The surface covered by this nanobody lies on a bacterial DUF1844 domain-containing protein. It spans a helical face rich in leucine and serine, a charged, proline-containing loop near the start of the chain, and a loop that follows the central helix of the site. All structures and binding outcomes described here come from computation, not from measurement.

Target sequence: MEEKERREELPPVNFSMFVLSLNTSALVHLGELPDPHTQEKKKNLPLAKQTIDILDMLKEKTRGNLTREEEKLLDSILYELRMIFLRVSGQ

Starting nanobody: QVQLQESGGGLVQPGGSLRLSCAASGFTNDAYFLSWVRQAPGEGREWVSSIYLKFSLTYYADSVKGRFTIARDNVKNTLYLLMDSLKSDDTAVYYCARGIPFFFNPYFDYWGQGTQVTVSS

In silico complex, binder last:
């Protein structure tokens, strides 16, 4: 028997949550977080770069349409991911 | 290992206040939510509030906005839920859980054992 009341109420969806989800994926591919399904840390720098490039594309495509707080969050995420990428890749 | 331990539950009258605590340890990164999720008898789990640790971003369910406050003490690694203006509908077991931001649906990978909150006259 499945009832609607057995489903969890979840946080609302917004731009910040979406960007935080991409940040999580990038950190997993950088080896900074364990994969949530396997619990293993495994670097995949091509996928990390691809995820960072997606975030960079989002910044460009949303130019002029973000709140000040959304813009600051995205900029902070990109800055930190780029720094981690350089450190992990030896550049 | 990640460990979450709730405390501070109890019996309180309608209109009363209560503070829940969640001792959190074993975190090696702050790219996670810490959340309060509650479950009334015979009901599904209901998300209440979350804080994203790295940026201190807070979120609340509509049913608790203006009445509950989530807060974190970084020194003690403790999450709090300050509950004011309690109603009988707030009666539930309250869980502390760690969540991962994942495309509209945070995964909760670690849960505490829960603390009972009962609001009755």
């Amino acid at each position: 028997m499945e009832e609607k009341e057995r489903r969890e109420e979840l946080p609302p969806v917004n731009f910040s949550m979406f960007v935080l989800s991409l940040n999580t994926s990038a950190l997993v591919h950088l080896g900074e977080l364990p994969d949530p399904h396997t619990q293993e840390k495994k670097k995949n720098l091509p996928l990390a770069k691809q995820t960072i490039d997606i975030l960079d594309m989002l910044k460009e495509k949303t130019r002029g349409n973000l709140t000040r707080e959304e813009e600051k969050l995205l900029d902070s995420i990109l800055y930190e991911l780029r720094m981690i990428f350089l450190r992990v890749s030896g550049q | 290992q990640v460990q979450l331990q709730e405390s501070g539950g109890g019996l309180v009258q309608p209109g009363g206040s209560l503070r829940l605590s969640c001792a959190a340890s074993g975190f090696t990164n702050d790219a996670y939510f810490l959340s309060w999720v509650r479950q009334a008898p015979g009901e599904g789990r209901e998300w209440v509030s979350s804080i994203y640790l790295k940026f201190s971003l807070t979120y609340y369910a509509d049913s608790v906005k203006g009445r509950f406050t989530i807060a974190r003490d970084n020194v003690k690694n403790t999450l709090y839920l300050l509950m004011d203006s309690l109603k009988s509908d707030d009666t539930a077991v309250y869980y502390c859980a760690r969540g991962i931001p994942f495309f509209f649906n945070p995964y909760f990978d670690y849960w505490g054992q829960g603390t009972q909150v009962t609001v009755s006259s």

Residues are numbered sequentially along each chain, not by an antibody scheme. At the start, CDR1 rests on target Leu33, CDR2 covers target Leu20, Leu73, Ser76 and Ile77, and CDR3 reaches from target Pro11 to His37. Each round edits the working design, meaning the best nanobody so far.

Problem: Do arginines in place of Tyr32 and Phe33, with leucine in place of Phe103, leave binding unchanged?

Solution: No, predicted binding goes down, and the starting design stays. Tyr32 originally lies against target Leu33, Phe33 against target Met17, and Phe103 against target Phe18, Ser21 and Leu22. The edited nanobody has no reliable placement. Charged arginines may suit these greasy partners poorly, but the edits cannot be judged separately.

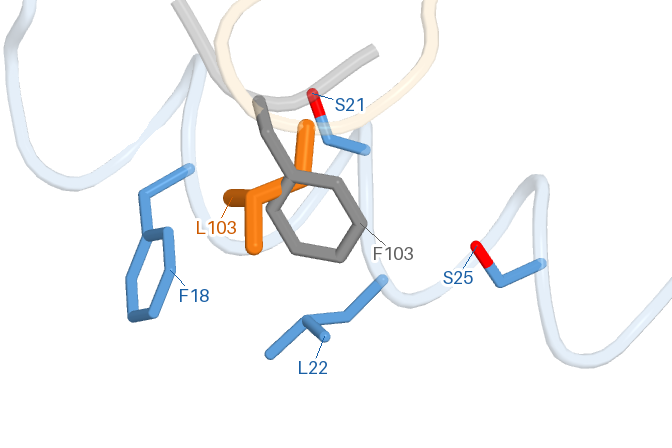
Leucine (orange) in place of Phe103 (gray), with target Phe18, Ser21, Leu22 and Ser25 (blue). The close-ups each come from a single predicted structure, whose polar contacts are dashed; a bond that most other predictions lack is treated as absent in the text.

Problem: Does phenylalanine in place of Pro106 hurt the nanobody's binding?

Solution: No, it is predicted to help, and the edit enters the working design. Proline at this CDR3 position touches target Pro11, while phenylalanine also reaches Met17. The larger ring probably buries more nonpolar surface between loop and helix. Elsewhere, binder Phe33 gains target Leu20, and binder Glu43 forms a salt bridge with target Arg7.

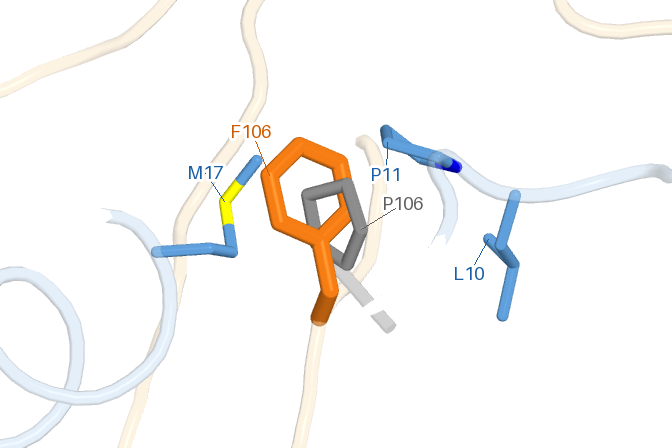
Phenylalanine in place of Pro106, with target Leu10, Pro11 and Met17.

Problem: Is there any binding penalty from lysine in place of Phe33, tyrosine in place of Leu57 and methionine in place of Phe103?

Solution: Yes, a predicted penalty, so the edits are dropped. Lys33 loses the ring's hold on target Met17 and Leu20. The nanobody shifts, with Tyr57 leaving target Leu73 for Ser16, Met17 and Leu20, and binder Met103 settling around target Met17 and Phe18. Lost hydrophobic packing at position 33 may contribute.

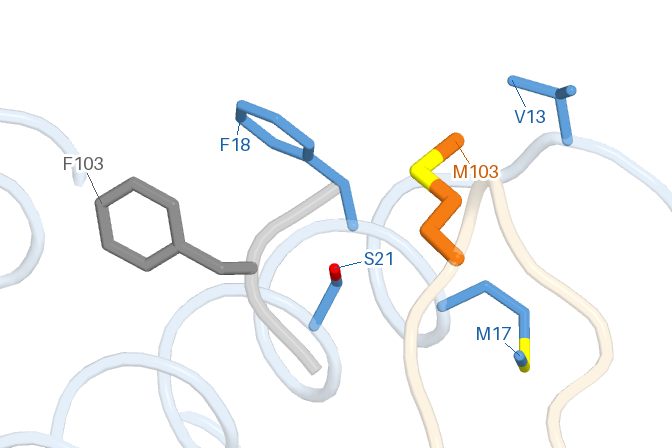
Methionine in place of Phe103, with the old binder laid onto the new pose, beside target Val13, Met17, Phe18 and Ser21.

Problem: Leucine in place of Pro101 would impair recognition of the target. True?

Solution: Not true; modelled recognition stays about steady, and proline remains. In CDR3, proline contacts target Leu20 and Ser21 and makes a backbone hydrogen bond to Thr24. Leucine instead meets target Met17 and Ser21, apparently an even trade.

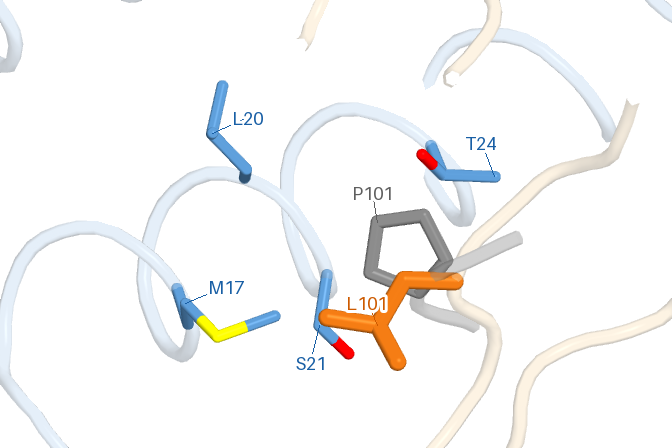
Leucine in place of Pro101, with target Met17, Leu20, Ser21 and Thr24.

Problem: Do isoleucine in place of Tyr32, glycine in place of Leu57 and histidine in place of Pro101 reduce binding to the target?

Solution: Yes, they greatly reduce predicted binding and are discarded. The old residues touch target Leu33, Leu73 and the Leu20 region, respectively, and the variant finds no dependable pose. With every CDR altered at once, no single edit can take the blame.

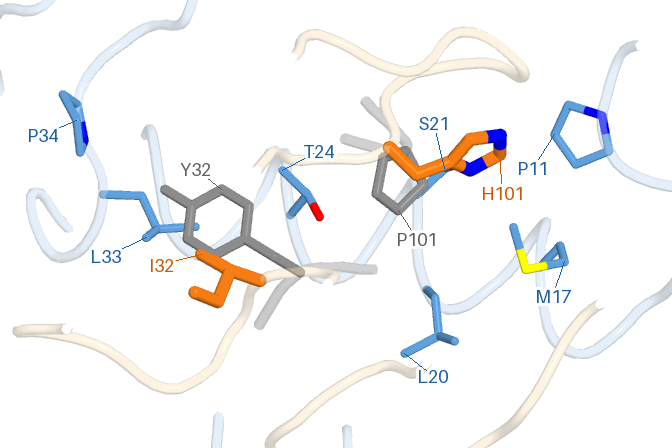
Histidine in place of Pro101 and isoleucine in place of Tyr32, with target Leu20, Ser21, Thr24 and Leu33.

Problem: Do leucine in place of Tyr32, isoleucine in place of Tyr52 and leucine in place of Phe55 hurt or help binding?

Solution: They hurt predicted binding severely, and none is kept. Tyr32 covers target Leu33, Tyr52 target Leu20, and Phe55 target Leu20, Leu73, Ser76 and Ile77. Without these rings, the nanobody's position is uncertain. The replacements are all hydrophobic, which suggests that greasiness alone is not enough.

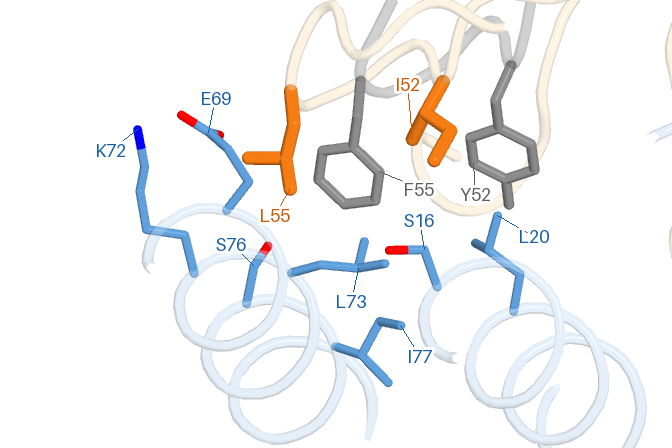
Leucine in place of Phe55 and isoleucine in place of Tyr52, with target Leu20, Leu73, Ser76 and Ile77.

Problem: Do histidine in place of Ala31, tyrosine in place of Phe55 and glycine in place of Phe103 leave binding unchanged?

Solution: Yes, computed binding is roughly unchanged, and the working design stands. His31 presses on target Leu27 and Leu33, which alanine only grazes, and Tyr55 keeps the phenylalanine's partners. Gly103 gives up target Leu22 and the hydrogen bonds to Ser21 and Ser25. Gains and losses may cancel.

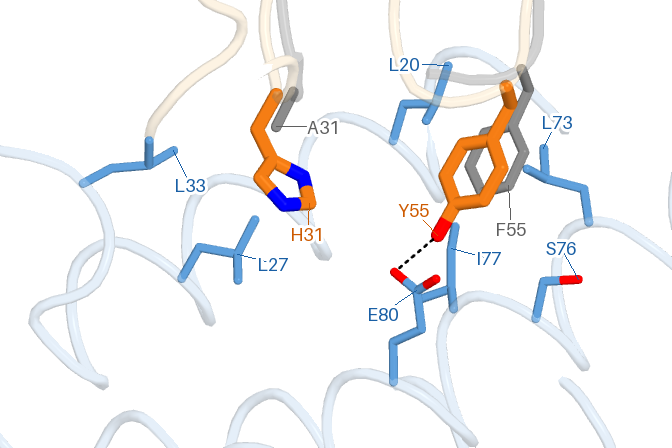
Tyrosine in place of Phe55 and histidine in place of Ala31, with target Leu20, Leu27, Leu33 and Leu73.

Problem: Do tryptophan in place of Tyr59, threonine in place of Ile100 and histidine in place of Phe104 hurt binding?

Solution: Yes, they are predicted to hurt, and are set aside. Trp59 rests on target Met17 and Leu20, and Thr100 on target Thr24, where their predecessors make only glancing contact. His104 loses a faint touch on target Phe18. The cost may lie elsewhere, as binder Phe33 lets go of target Leu20 and binder Phe103 of target Leu22.

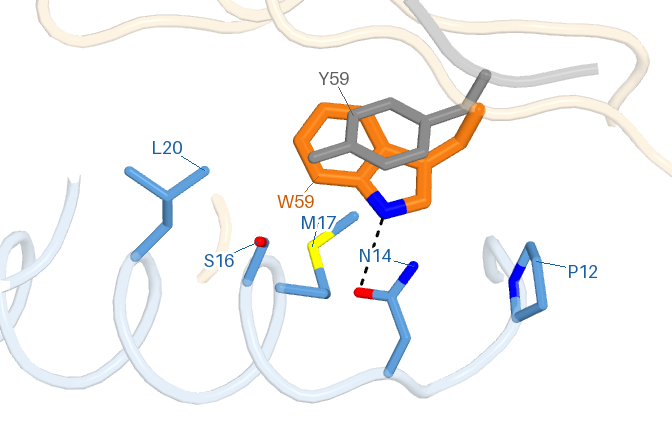
Tryptophan in place of Tyr59, with target Asn14, Ser16, Met17 and Leu20.

Problem: Any binding penalty from asparagine in place of Phe102?

Solution: Yes, a computed penalty, so phenylalanine stays. This CDR3 ring lies across target Ser25, Val28 and Pro36, whereas asparagine merely brushes Ser21. A short polar amide probably cannot cover the largely nonpolar patch where helix meets loop.

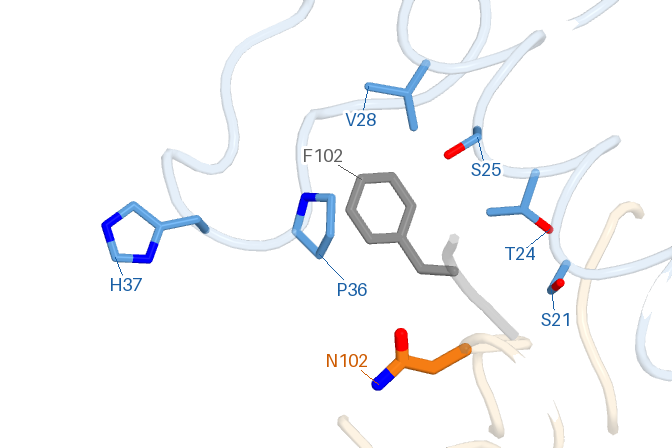
Asparagine in place of Phe102, with target Ser21, Ser25, Val28 and Pro36.

Problem: Tryptophan in place of Tyr107 would impair recognition of the target. True?

Solution: True, predicted recognition is impaired, and tyrosine is retained. In the working design this CDR3 tyrosine has no lasting contact, while tryptophan reaches target Pro36 and His37. That gain does not explain the result. The bulkier ring may disturb the fit elsewhere, since binder Phe108 loses target Leu10 and binder Glu43 loses target Arg7.

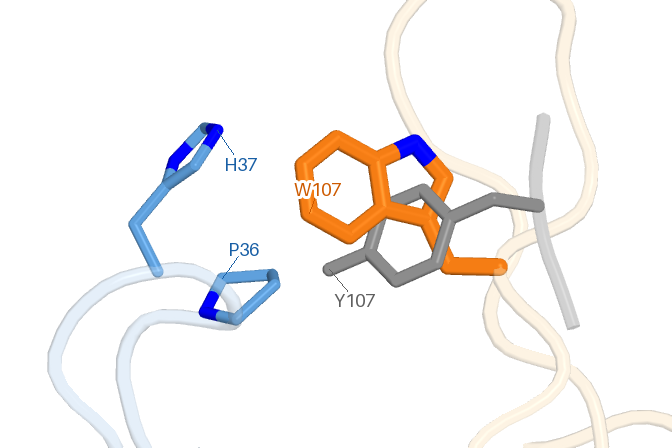
Tryptophan in place of Tyr107, with target Pro36 and His37.

Problem: Does methionine in place of Tyr32 reduce binding to the target?

Solution: Yes, predicted binding falls sharply, and the edit is rejected. The CDR1 tyrosine leans on target Leu33, but methionine finds no stable partner, and framework salt bridges to target Arg7 disappear. This lone edit suggests that a flexible chain cannot stand in for tyrosine's broad, rigid ring.

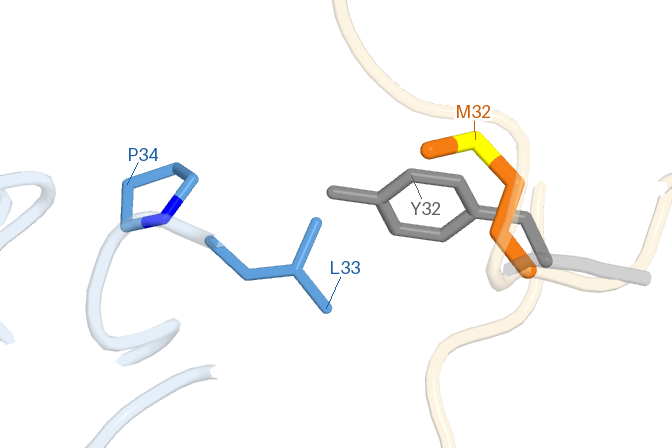
Methionine in place of Tyr32, with target Leu33 and Pro34.

Problem: Do phenylalanine in place of Asn29, lysine in place of Leu57 and histidine in place of Tyr59 hurt or help binding?

Solution: They hurt modelled binding greatly and are dropped. Phe29 loses asparagine's contact with target Leu33. Lys57 keeps target Leu73 and adds Leu20, while binder His59 meets target Met17. A charge beside leucines may be costly, as may the loosened CDR1, but this round cannot separate them.

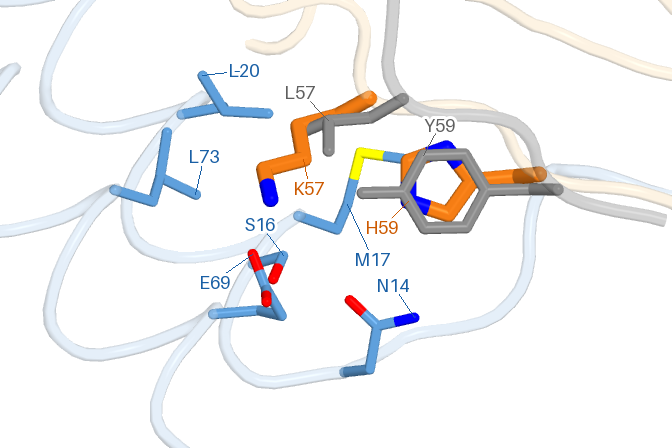
Lysine in place of Leu57 and histidine in place of Tyr59, with target Met17, Leu20 and Leu73.

Problem: Does lysine in place of Pro101 leave binding unchanged?

Solution: Yes, predicted binding is about the same, so proline stays. Lysine exchanges target Leu20, Ser21 and Thr24 for Pro11 and Met17. Its long hydrocarbon stem may serve much as leucine does at this position.

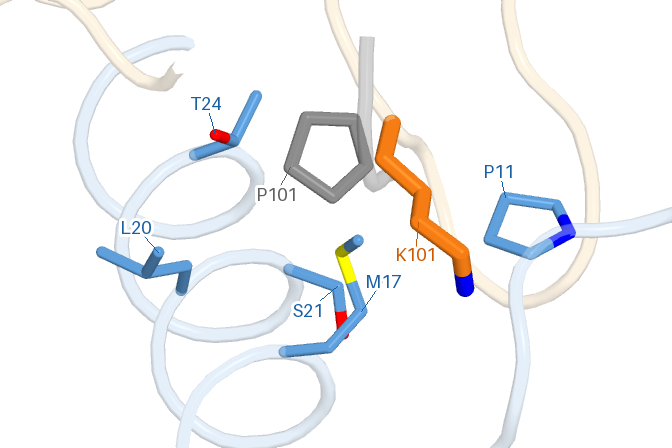
Lysine in place of Pro101, with target Pro11, Met17, Leu20, Ser21 and Thr24.

Problem: Do arginine in place of Ala31, proline in place of Leu57 and glycine in place of Phe103 hurt binding?

Solution: No, expected binding is essentially unchanged, and the edits are not adopted. In a shifted pose, Arg31 goes beyond alanine's light touch, lying along target Leu27 and Leu33 and forming a salt bridge with Glu32. Binder Pro57 loses target Leu73, and binder Gly103 loses target Leu22, which may offset that gain.

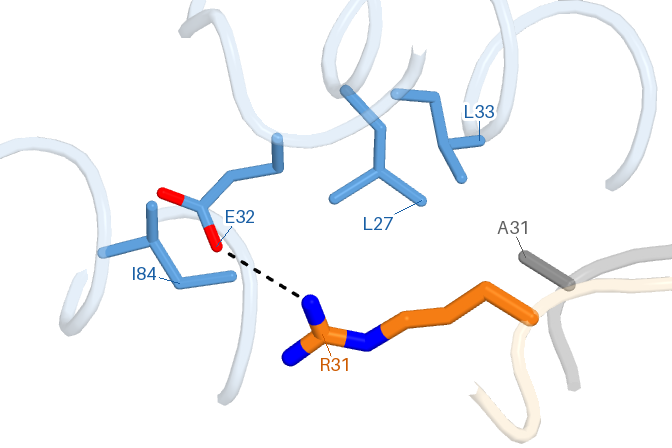
Arginine in place of Ala31, with target Leu27, Glu32 and Leu33.

Problem: Any binding penalty from asparagine in place of Tyr32?

Solution: Yes, a large predicted penalty, and tyrosine remains. Asparagine fails to hold target Leu33 and gains no other steady partner. A small polar residue and the nonpolar methionine both fare badly, so tyrosine's size and shape probably matter, perhaps also for supporting CDR1.

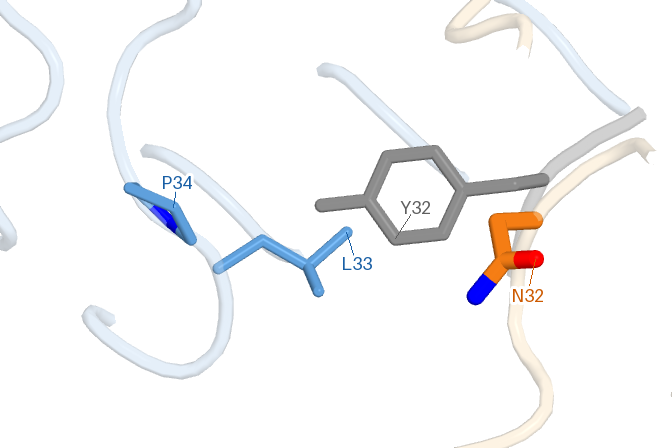
Asparagine in place of Tyr32, with target Leu33 and Pro34.

Problem: Phenylalanine in place of Tyr32, leucine in place of Tyr52 and alanine in place of Pro101 would impair recognition. True?

Solution: True, computed recognition is severely impaired, and the working design stands. The original residues engage target Leu33, Leu20, Ser21 and Thr24, but the variant yields no trustworthy complex to compare. Phenylalanine keeps the ring at position 32, so the missing hydroxyl might matter, though the other edits could equally be responsible.

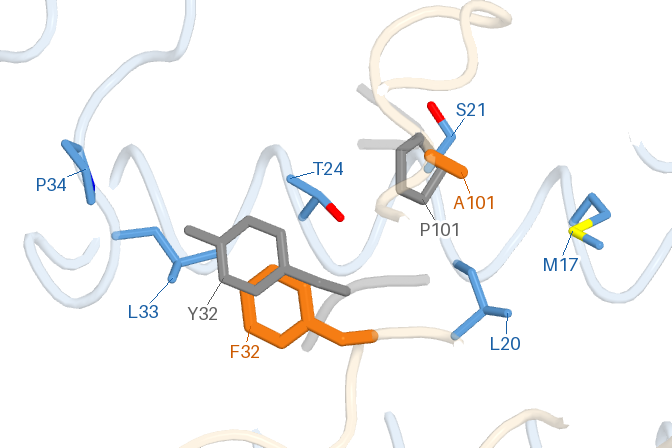
Alanine in place of Pro101 and phenylalanine in place of Tyr32, with target Leu20, Ser21, Thr24 and Leu33.

Problem: Do tyrosine in place of Phe55, serine in place of Pro101 and lysine in place of Asn105 reduce binding to the target?

Solution: No, they greatly increase predicted binding, and all three join the working design. Tyr55 keeps target Leu20, Leu73, Ser76 and Ile77. Binder Ser101 trades proline's packing for light contact with target Pro11, Met17, Ser21 and Thr24. Binder Lys105 skims target Glu9, Leu10 and Pro11, where asparagine has no steady partner, and its charge may complement the glutamate. Binder Tyr59 also gains target Pro12 and Asn14. These modest changes do not fully explain so large a gain, and no edit earns the credit alone.

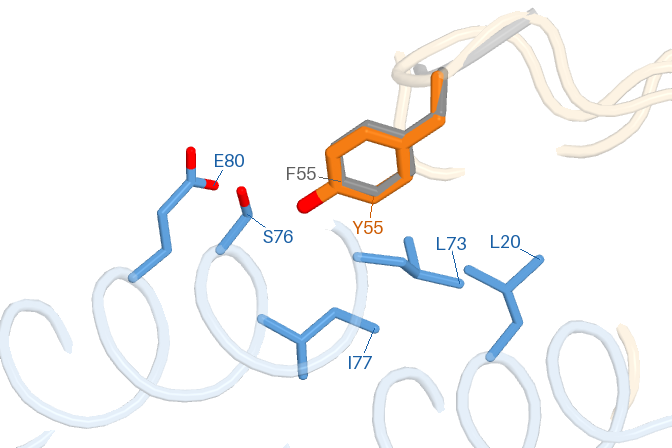
Tyrosine in place of Phe55, with target Leu20, Leu73, Ser76, Ile77 and Glu80.

Problem: Does leucine in place of Ser101 hurt or help binding?

Solution: It hurts predicted binding, so serine stays. Leucine sits more firmly on target Met17 and Ser21 and adds a backbone hydrogen bond to Thr24, yet binder Phe33 loses target Met17 and binder Phe102 loses target Val28. Although leucine matches proline in the earlier design, here it may crowd neighbors that the smaller serine leaves room for.

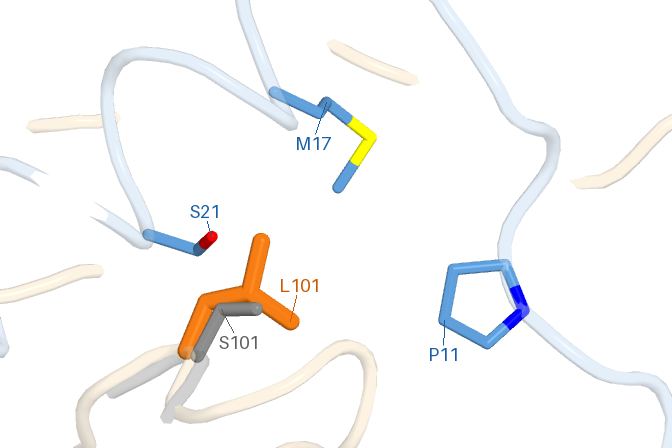
Leucine in place of Ser101, with target Pro11, Met17 and Ser21.

The best design overall carries Tyr55, Ser101, Lys105 and Phe106. It is predicted to bind far better than the start, with a confidently modelled interface.

Final nanobody: QVQLQESGGGLVQPGGSLRLSCAASGFTNDAYFLSWVRQAPGEGREWVSSIYLKYSLTYYADSVKGRFTIARDNVKNTLYLLMDSLKSDDTAVYYCARGISFFFKFYFDYWGQGTQVTVSS

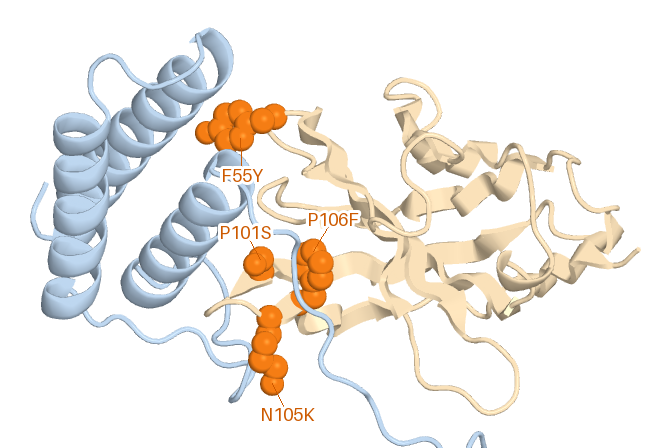
The whole final complex, with the target pale blue, the binder pale orange and side chains that differ from the start as orange spheres.

The predictions favor a binder that lays aromatic side chains over this target's nonpolar patches. Single edits support Tyr32 on target Leu33, Phe102 on target Val28 and Pro36, and Phe106 on target Pro11 and Met17. Combined edits suggest, less firmly, keeping binder Phe33 and Tyr52 over target Leu20, a ring at position 55 against target Leu73 and Ile77, and binder Leu57 alongside. At the edge, binder Lys54 pairs with target Glu80.

The predictions also favor Tyr55, Ser101 and Lys105 as a set, with serine preferred to leucine in that setting. They argue against replacing Tyr32, putting a small polar residue at 102 or enlarging 107 to tryptophan, and tentatively against positive charge at 33 or 57. An added contact is no sure gain when it comes at the expense of others across the interface.